# Side-chain substitutions at a nanobody interface with ribosomal protein L29

The target is 50S ribosomal protein L29 from a candidate-phyla bacterium: MADGILSLQELERSRRQHIRELKLIERMTDEQFEIFKKNFSLGVCDPKIRRREAIEVLKSMILTNLSLQRQKETQSG

The starting binder is a nanobody (VHH): QVQLQESGGGLVEAGGSLRLSCLGSGLSSILSYYGWFRQAPGKEREFVASIFTIVGITNYADSVKGRFTISRDNAKNTVYLQMSSLKPEDTAVYYCAGLDLLSRYVWGQGTQVTVSS

Structure prediction before any mutation:
């Protein structure tokens, strides 16, 4: 297991989960999000997070994930 | 391995100020989130402040809003908690936490803050 080193498989799996979460959250009301976030990683980490903020953070995490994947693929090439 | 280490705790009089630091080591540059939490004896750990590093979104517990400020120095992989107008109720062990791109949590060992009346 790569402690502290992110494999391409781990990056892809996490990105797919974050995309799924983003799609769910985008279709929720703010009321539904308050219930949802109690067991959602960003909501556990930041119980004051608002739905629009969670959307923005998830988008940034997905983009950062893609950038890291491309770096790893380029360095292997 | 990502590791977080807090510093800057100590004893301070009510009304005083302290600045806590959270230094990341290892692959800490991949953390998308830093948070400060605190725990007083006999109480549950509670959220204090958060910063999402790339987007710069910050949030605060109601009890500290207006008195505490979280910030990050991206070049140094260090997150700060500037605490002012300290009250005896702020006495606690303060923990730094992070969340990586795999949504895995990393915690520091804590630093004691004691506010005397």

Residues are numbered sequentially along each chain, not by an antibody scheme. All structures and binding effects described here come from computation rather than measurement.

The site spans three stretches of the target. Its N-terminal region, including L6, E10, S14 and H18, meets the binder's CDR1 and CDR3. A helix ending at target C45 and the following loop, D46 to I49, meet framework and CDR residues. A helical face from target E53 to T64 touches all three CDRs. Each mutant is compared with its parent, the best design so far, and its mutations are carried forward only if it improves on that parent.

## The CDRs at the helical face and N-terminal region

The double mutation I30->L/S32->R alters two CDR1 residues that rest on target L6 and M61, respectively. Predicted binding is essentially unchanged. Binder R32 keeps the M61 contact and hydrogen-bonds to target S60 and T64, but L30 leaves target L6, and some packing on target I5 and D46 disappears. The new polar contacts may simply offset the lost packing.

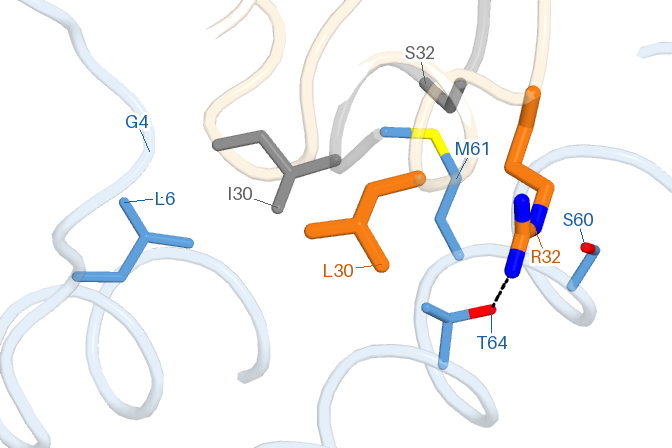
Binder I30->L/S32->R near target L6, S60, M61 and T64, with old side chains in gray, new ones in orange and target residues in blue. Each close-up shows one of several predicted models, with close polar atoms joined by dashes; the discussion ignores those that don't recur across predictions.

In V55->L/S103->A, the original valine only grazes target E56, V57 and S60, while the serine hydrogen-bonds to target H18. The result is a large predicted loss, and the binder can no longer be placed reliably. Leucine may crowd the helix, and alanine lacks the hydroxyl for the hydrogen bond, but the two effects cannot be separated.

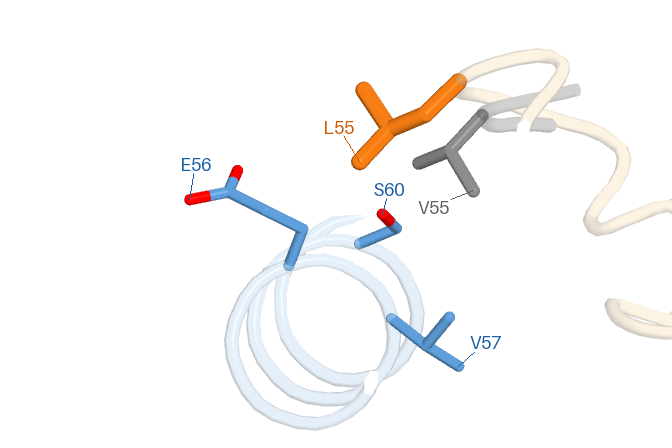
Binder V55->L beside target E56, V57 and S60.

L102->P replaces a CDR3 leucine that lies against target L6 and E10. A large predicted loss follows, with no dependable model of the complex. Proline shortens the side chain's reach, removes the backbone NH and restricts the loop's geometry, any of which could unseat CDR3.

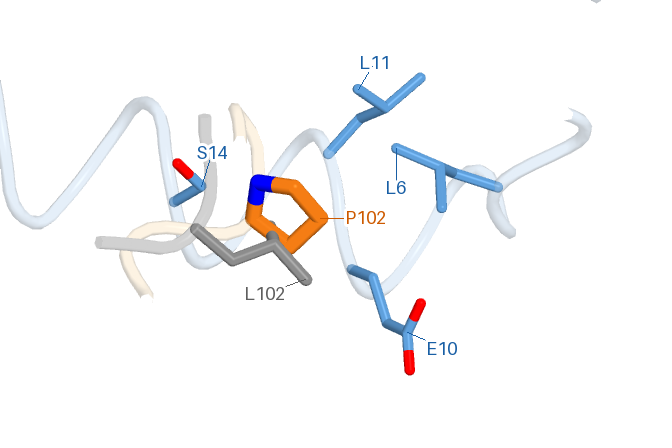
Binder L102->P with target L6, E10, L11 and S14.

In CDR2, I54->R exchanges an isoleucine touching target S60 and T64 for a long, charged residue. This mutant shows a large predicted gain and becomes the parent. Binder R54 both packs against target T64 and hydrogen-bonds to it. Elsewhere, binder L27 reaches target A2, and binder L101 leaves target L6. A flexible hydrogen-bond donor plausibly suits this hydroxyl-bearing patch better than a branched hydrocarbon does.

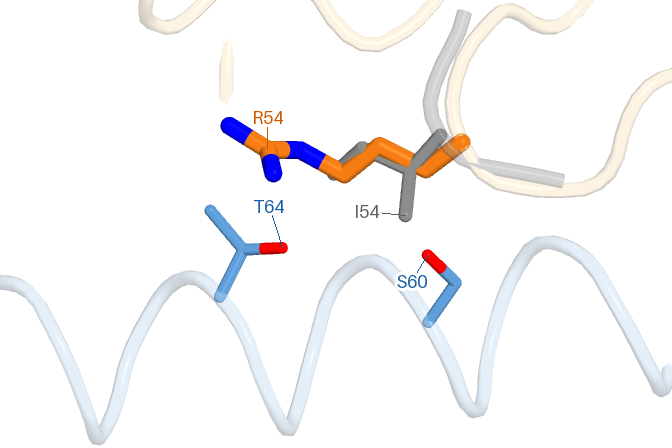
Binder I54->R next to target S60 and T64.

D100->S removes the charge from a CDR3 residue that has only marginal contact with target M61. The outcome is a predicted loss. Serine is equally peripheral, while binder L99 picks up target L42 and binder L27 loses target I5. These contacts do not readily explain the result; the aspartate may help to shape its own loop.

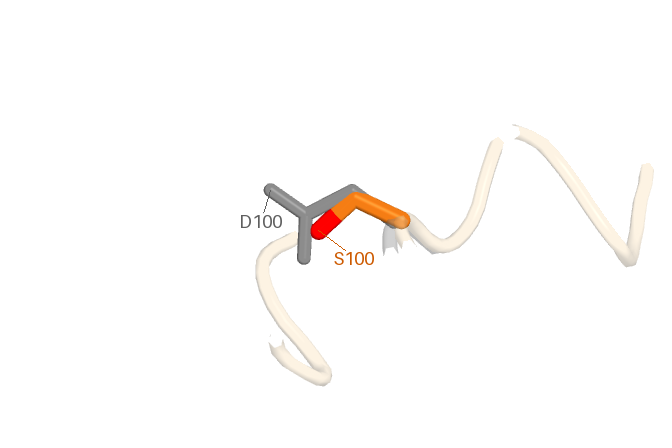
Binder D100->S, with no target residue near enough to be drawn.

The mutant S32->V/L99->S changes a serine lying on target M61 and a leucine that, in this parent, touches target S41. There is no clear predicted gain or loss. Binder V32 stays on M61, whereas S99 makes no lasting contact. A salt bridge appears between binder R104 and target E10, perhaps compensating, and the hydrogen bond from binder S103 to target H18 disappears. That bond therefore seems dispensable, at least in this setting.

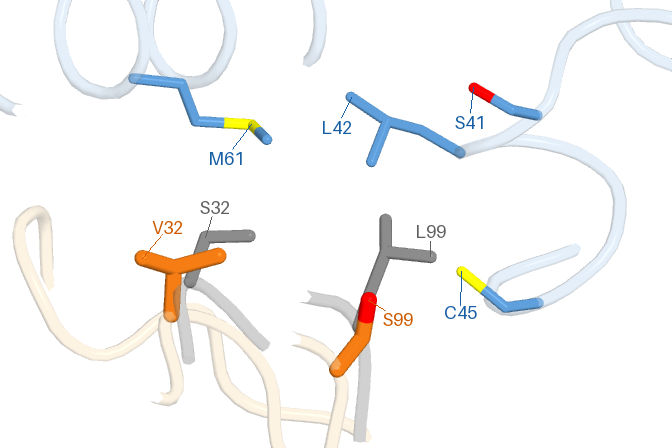
Binder S32->V/L99->S with target S41, L42, C45 and M61.

## CDR2 at the acidic patch

I57->P puts proline in place of an isoleucine that leans on target E53. The predicted loss is large. Proline still touches E53, but binder I30 and R54 lose their packing on target L6 and T64, respectively, while new contacts form at target L42 and D46. Such scattered changes suggest that a backbone constraint in CDR2 disturbs the fit well beyond the mutated position.

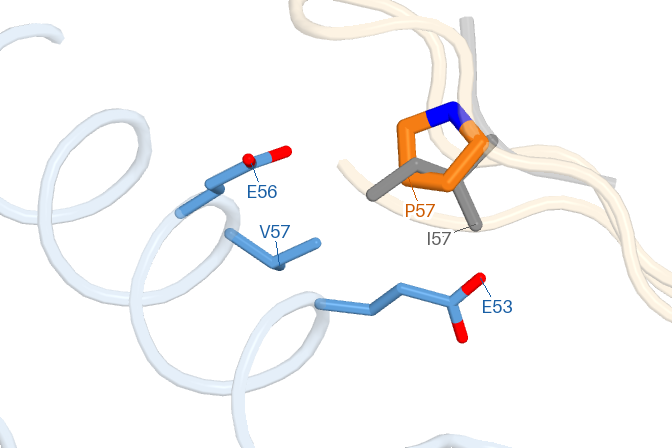
Binder I57->P facing target E53, E56 and V57.

I57->W/N59->Q enlarges the same isoleucine and lengthens an asparagine that hydrogen-bonds to target D46 and E53 and contacts K48. The pair produces a large predicted loss and leaves the binding arrangement uncertain. Glutamine's extra methylene could carry the amide out of register with the carboxylates, or tryptophan could be too bulky. Neither explanation is tested alone.

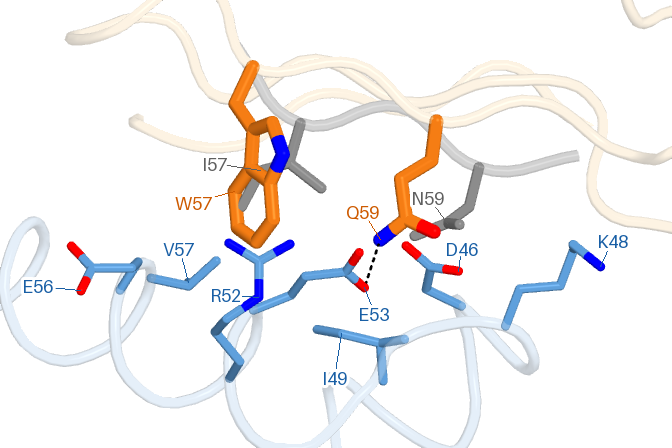
Binder I57->W/N59->Q among target D46, K48, I49, R52, E53, E56 and V57.

## CDR3 and CDR1 along the target helices

L101->F introduces an aromatic ring where leucine sits against target M61 and T64, with its backbone hydrogen-bonded to target S14. This brings a predicted loss. Phenylalanine retains those contacts and also reaches target L68, although binder L27 loses target A2. The local contacts do not account for the decline, which may reflect a less comfortable fit for the rigid ring.

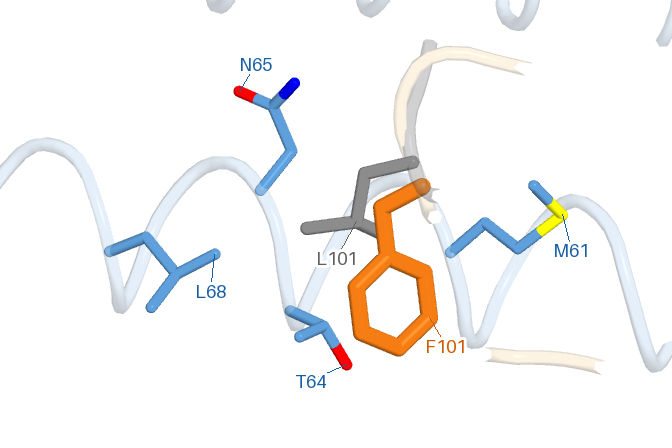
Binder L101->F against target M61, T64, N65 and L68.

S32->V/Y105->S revisits the serine on target M61 and shortens a tyrosine that lies across target S41 and V44. The combination yields a predicted gain, and both mutations pass into the new parent. Binder V32 remains on M61, and S105 has no stable partner on the target. Binder V55, L101 and L102 gain packing on target E56, N65 and S14, respectively, while binder R54 loses its hydrogen bond to target T64 and binder L99 leaves target S41.

The loops may settle more closely on the helices once the tyrosine is gone. However, S32->V has appeared only alongside other mutations, so neither change can take the credit alone.

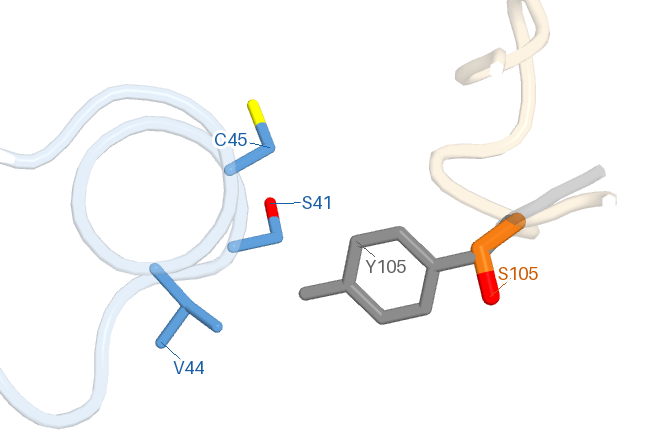
Binder Y105->S near target S41, V44 and C45.

L102->N substitutes a polar residue of similar size for the leucine now nestled among target L6, E10, L11 and S14. It causes a large predicted loss. Asparagine keeps L6 and S14 and even hydrogen-bonds to the latter, but gives up E10 and L11. Binder I30 and L101 also lose packing. A hydrogen bond appears to be a poor exchange for nonpolar coverage of this pocket.

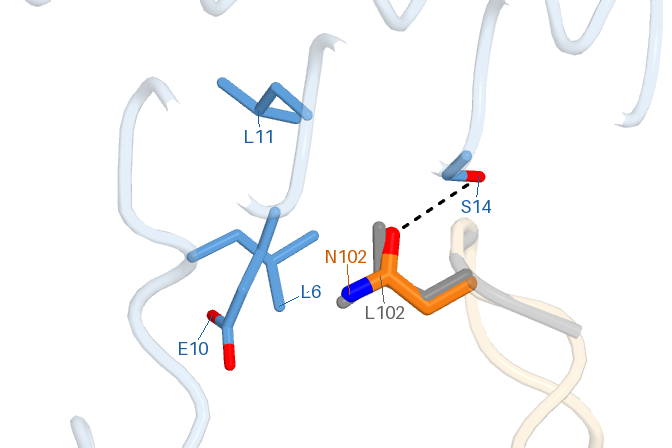
Binder L102->N amid target L6, E10, L11 and S14.

Two positive charges enter CDR3 with L101->R/S103->K. In the parent, the leucine side chain contacts target M61, T64 and N65, and the serine hydrogen-bonds to target H18. The mutant suffers a large predicted loss, and no trustworthy bound structure emerges. Burying a charge beside target M61 would probably be costly, though the lysine may contribute as well.

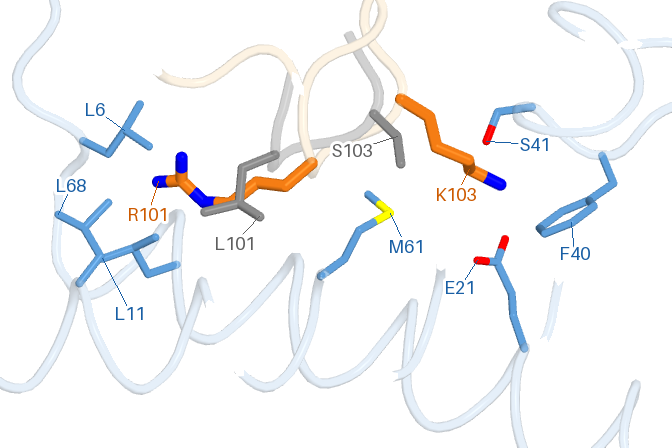
Binder L101->R/S103->K laid onto the parent's pose, with target L6, L11, E21, F40, S41, M61 and L68.

In CDR1, L27->V trims a leucine that touches target I5. The predicted effect is neutral, so the parent keeps its leucine. Valine makes no persistent target contact, and binder Y33 gains one with target D46. The contact at this edge of the site seems to contribute little.

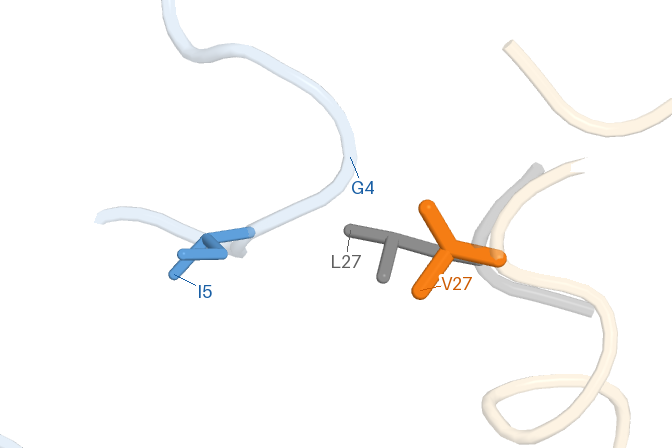
Binder L27->V beside target G4 and I5.

## The central patch and the CDR3 pocket

F52->L/L102->H alters two regions at once. The CDR2 phenylalanine fills a central patch formed by target L42, D46, I49 and V57, and the CDR3 leucine occupies the pocket of target L6, E10, L11 and S14. A large predicted loss results, without a credible placement of the binder. Leucine may underfill the first site and histidine may be too polar for the second, but their shares are unknown.

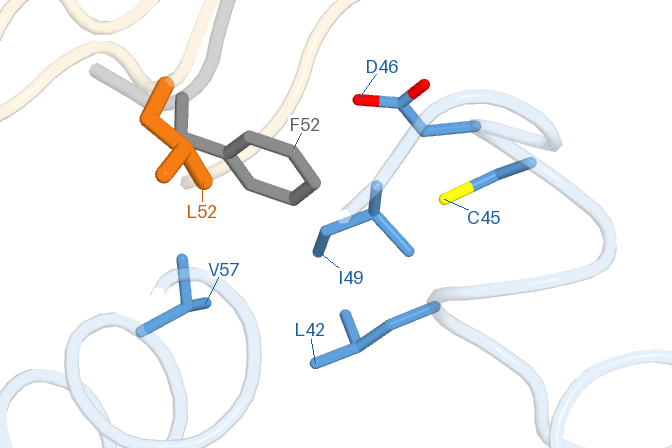
Binder F52->L laid onto the parent's pose, with target L42, C45, D46, I49 and V57.

L102->M offers the same CDR3 pocket an unbranched nonpolar side chain in place of leucine. The mutant registers a predicted loss, milder than those with proline or asparagine. Methionine preserves the contacts with target L6, E10 and S14 but misses L11. Taken together, the substitutions suggest that the pocket favors leucine's branched shape as well as its hydrophobicity.

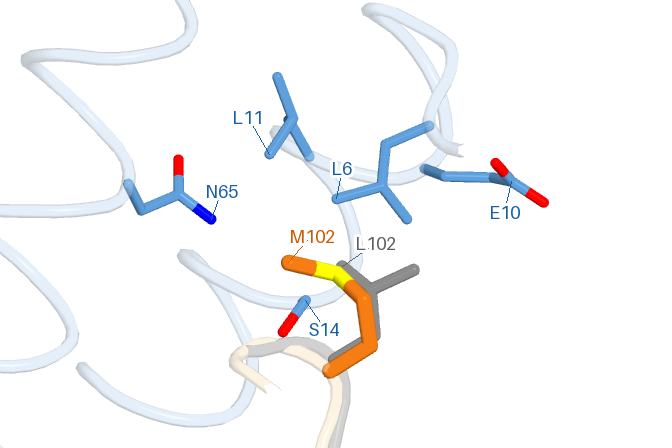
Binder L102->M with target L6, E10, L11, S14 and N65.

F52->W/L101->I enlarges the ring on target L42, D46, I49 and V57, and moves the branch point of the side chain on target M61, T64 and N65. A predicted gain makes this mutant the parent. Binder W52 keeps the phenylalanine's contacts, adds target C45 and hydrogen-bonds to target D46. Binder I101 keeps the leucine's contacts and extends to target L68.

An indole, with its broad face and NH donor, seems well matched to a hydrophobic patch bordered by aspartate. Either mutation could be responsible, however, and the earlier L101->F mutant shows that reaching target L68 does not guarantee a benefit.

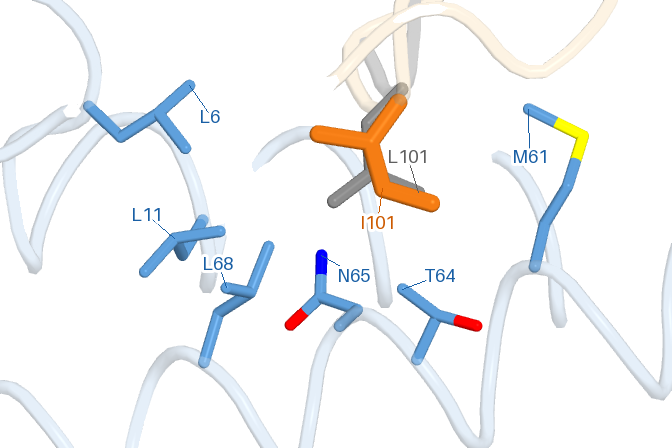
Binder L101->I among target L6, L11, M61, T64, N65 and L68.

W52->T/D100->M removes that indole from the central patch and replaces the aspartate that skims target M61. The outcome is a large predicted loss. The binder shifts on the target, with T52 touching only target E56 and M100 still barely reaching target M61. Binder Y33 loses its packing and hydrogen bond at target C45, while new contacts appear at target V57, S60 and L63. Losing an aromatic anchor could explain the movement, although D100->S indicates that replacing the aspartate can carry its own cost.

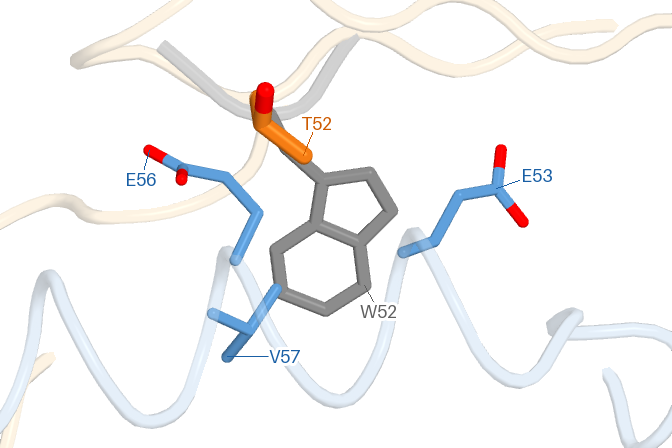
Binder W52->T with the parent laid onto the new pose, near target E53, E56 and V57.

## The interface as a whole

The best design carries S32->V/F52->W/I54->R/L101->I/Y105->S. It shows a large predicted gain over the starting nanobody, and its interface is modelled with confidence.

Its sequence is: QVQLQESGGGLVEAGGSLRLSCLGSGLSSILVYYGWFRQAPGKEREFVASIWTRVGITNYADSVKGRFTISRDNAKNTVYLQMSSLKPEDTAVYYCAGLDILSRSVWGQGTQVTVSS

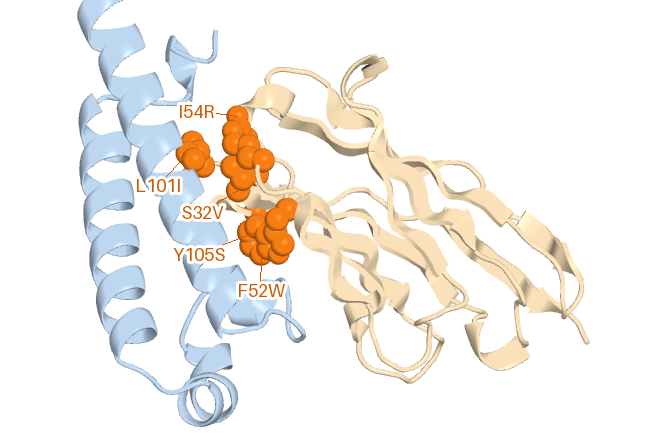
The whole final complex, with the target in pale blue, the binder in pale orange and side chains that differ from the start as orange spheres.

The predictions favor a large aromatic residue at binder position 52, covering target L42, I49 and V57, with tryptophan also able to donate a hydrogen bond to target D46. Around it, the best design retains binder S50 and N59 as partners for the target's acidic residues, Y33, F37 and F47 along target C45 to K48, and D62 in a salt bridge with target K48. None of these surrounding residues is tested individually.

In CDR3, the predictions favor branched aliphatic side chains: isoleucine or leucine at 101 against target M61 and T64, and leucine at 102 against target L6 and L11. Elsewhere on the binder, arginine is strongly preferred to isoleucine at 54, and aspartate is preferred at 100 despite its minimal contact. Valine at 32 with serine at 105 is favorable as a pair, while position 27 tolerates a shorter side chain.

The changes to avoid, on these predictions, are proline at binder positions 57 or 102, a polar or unbranched residue at 102, and phenylalanine at 101. Shrinking 52, enlarging 55, 57 or 59, and placing positive charges at 101 and 103 also look unfavorable, although that evidence comes only from double mutants.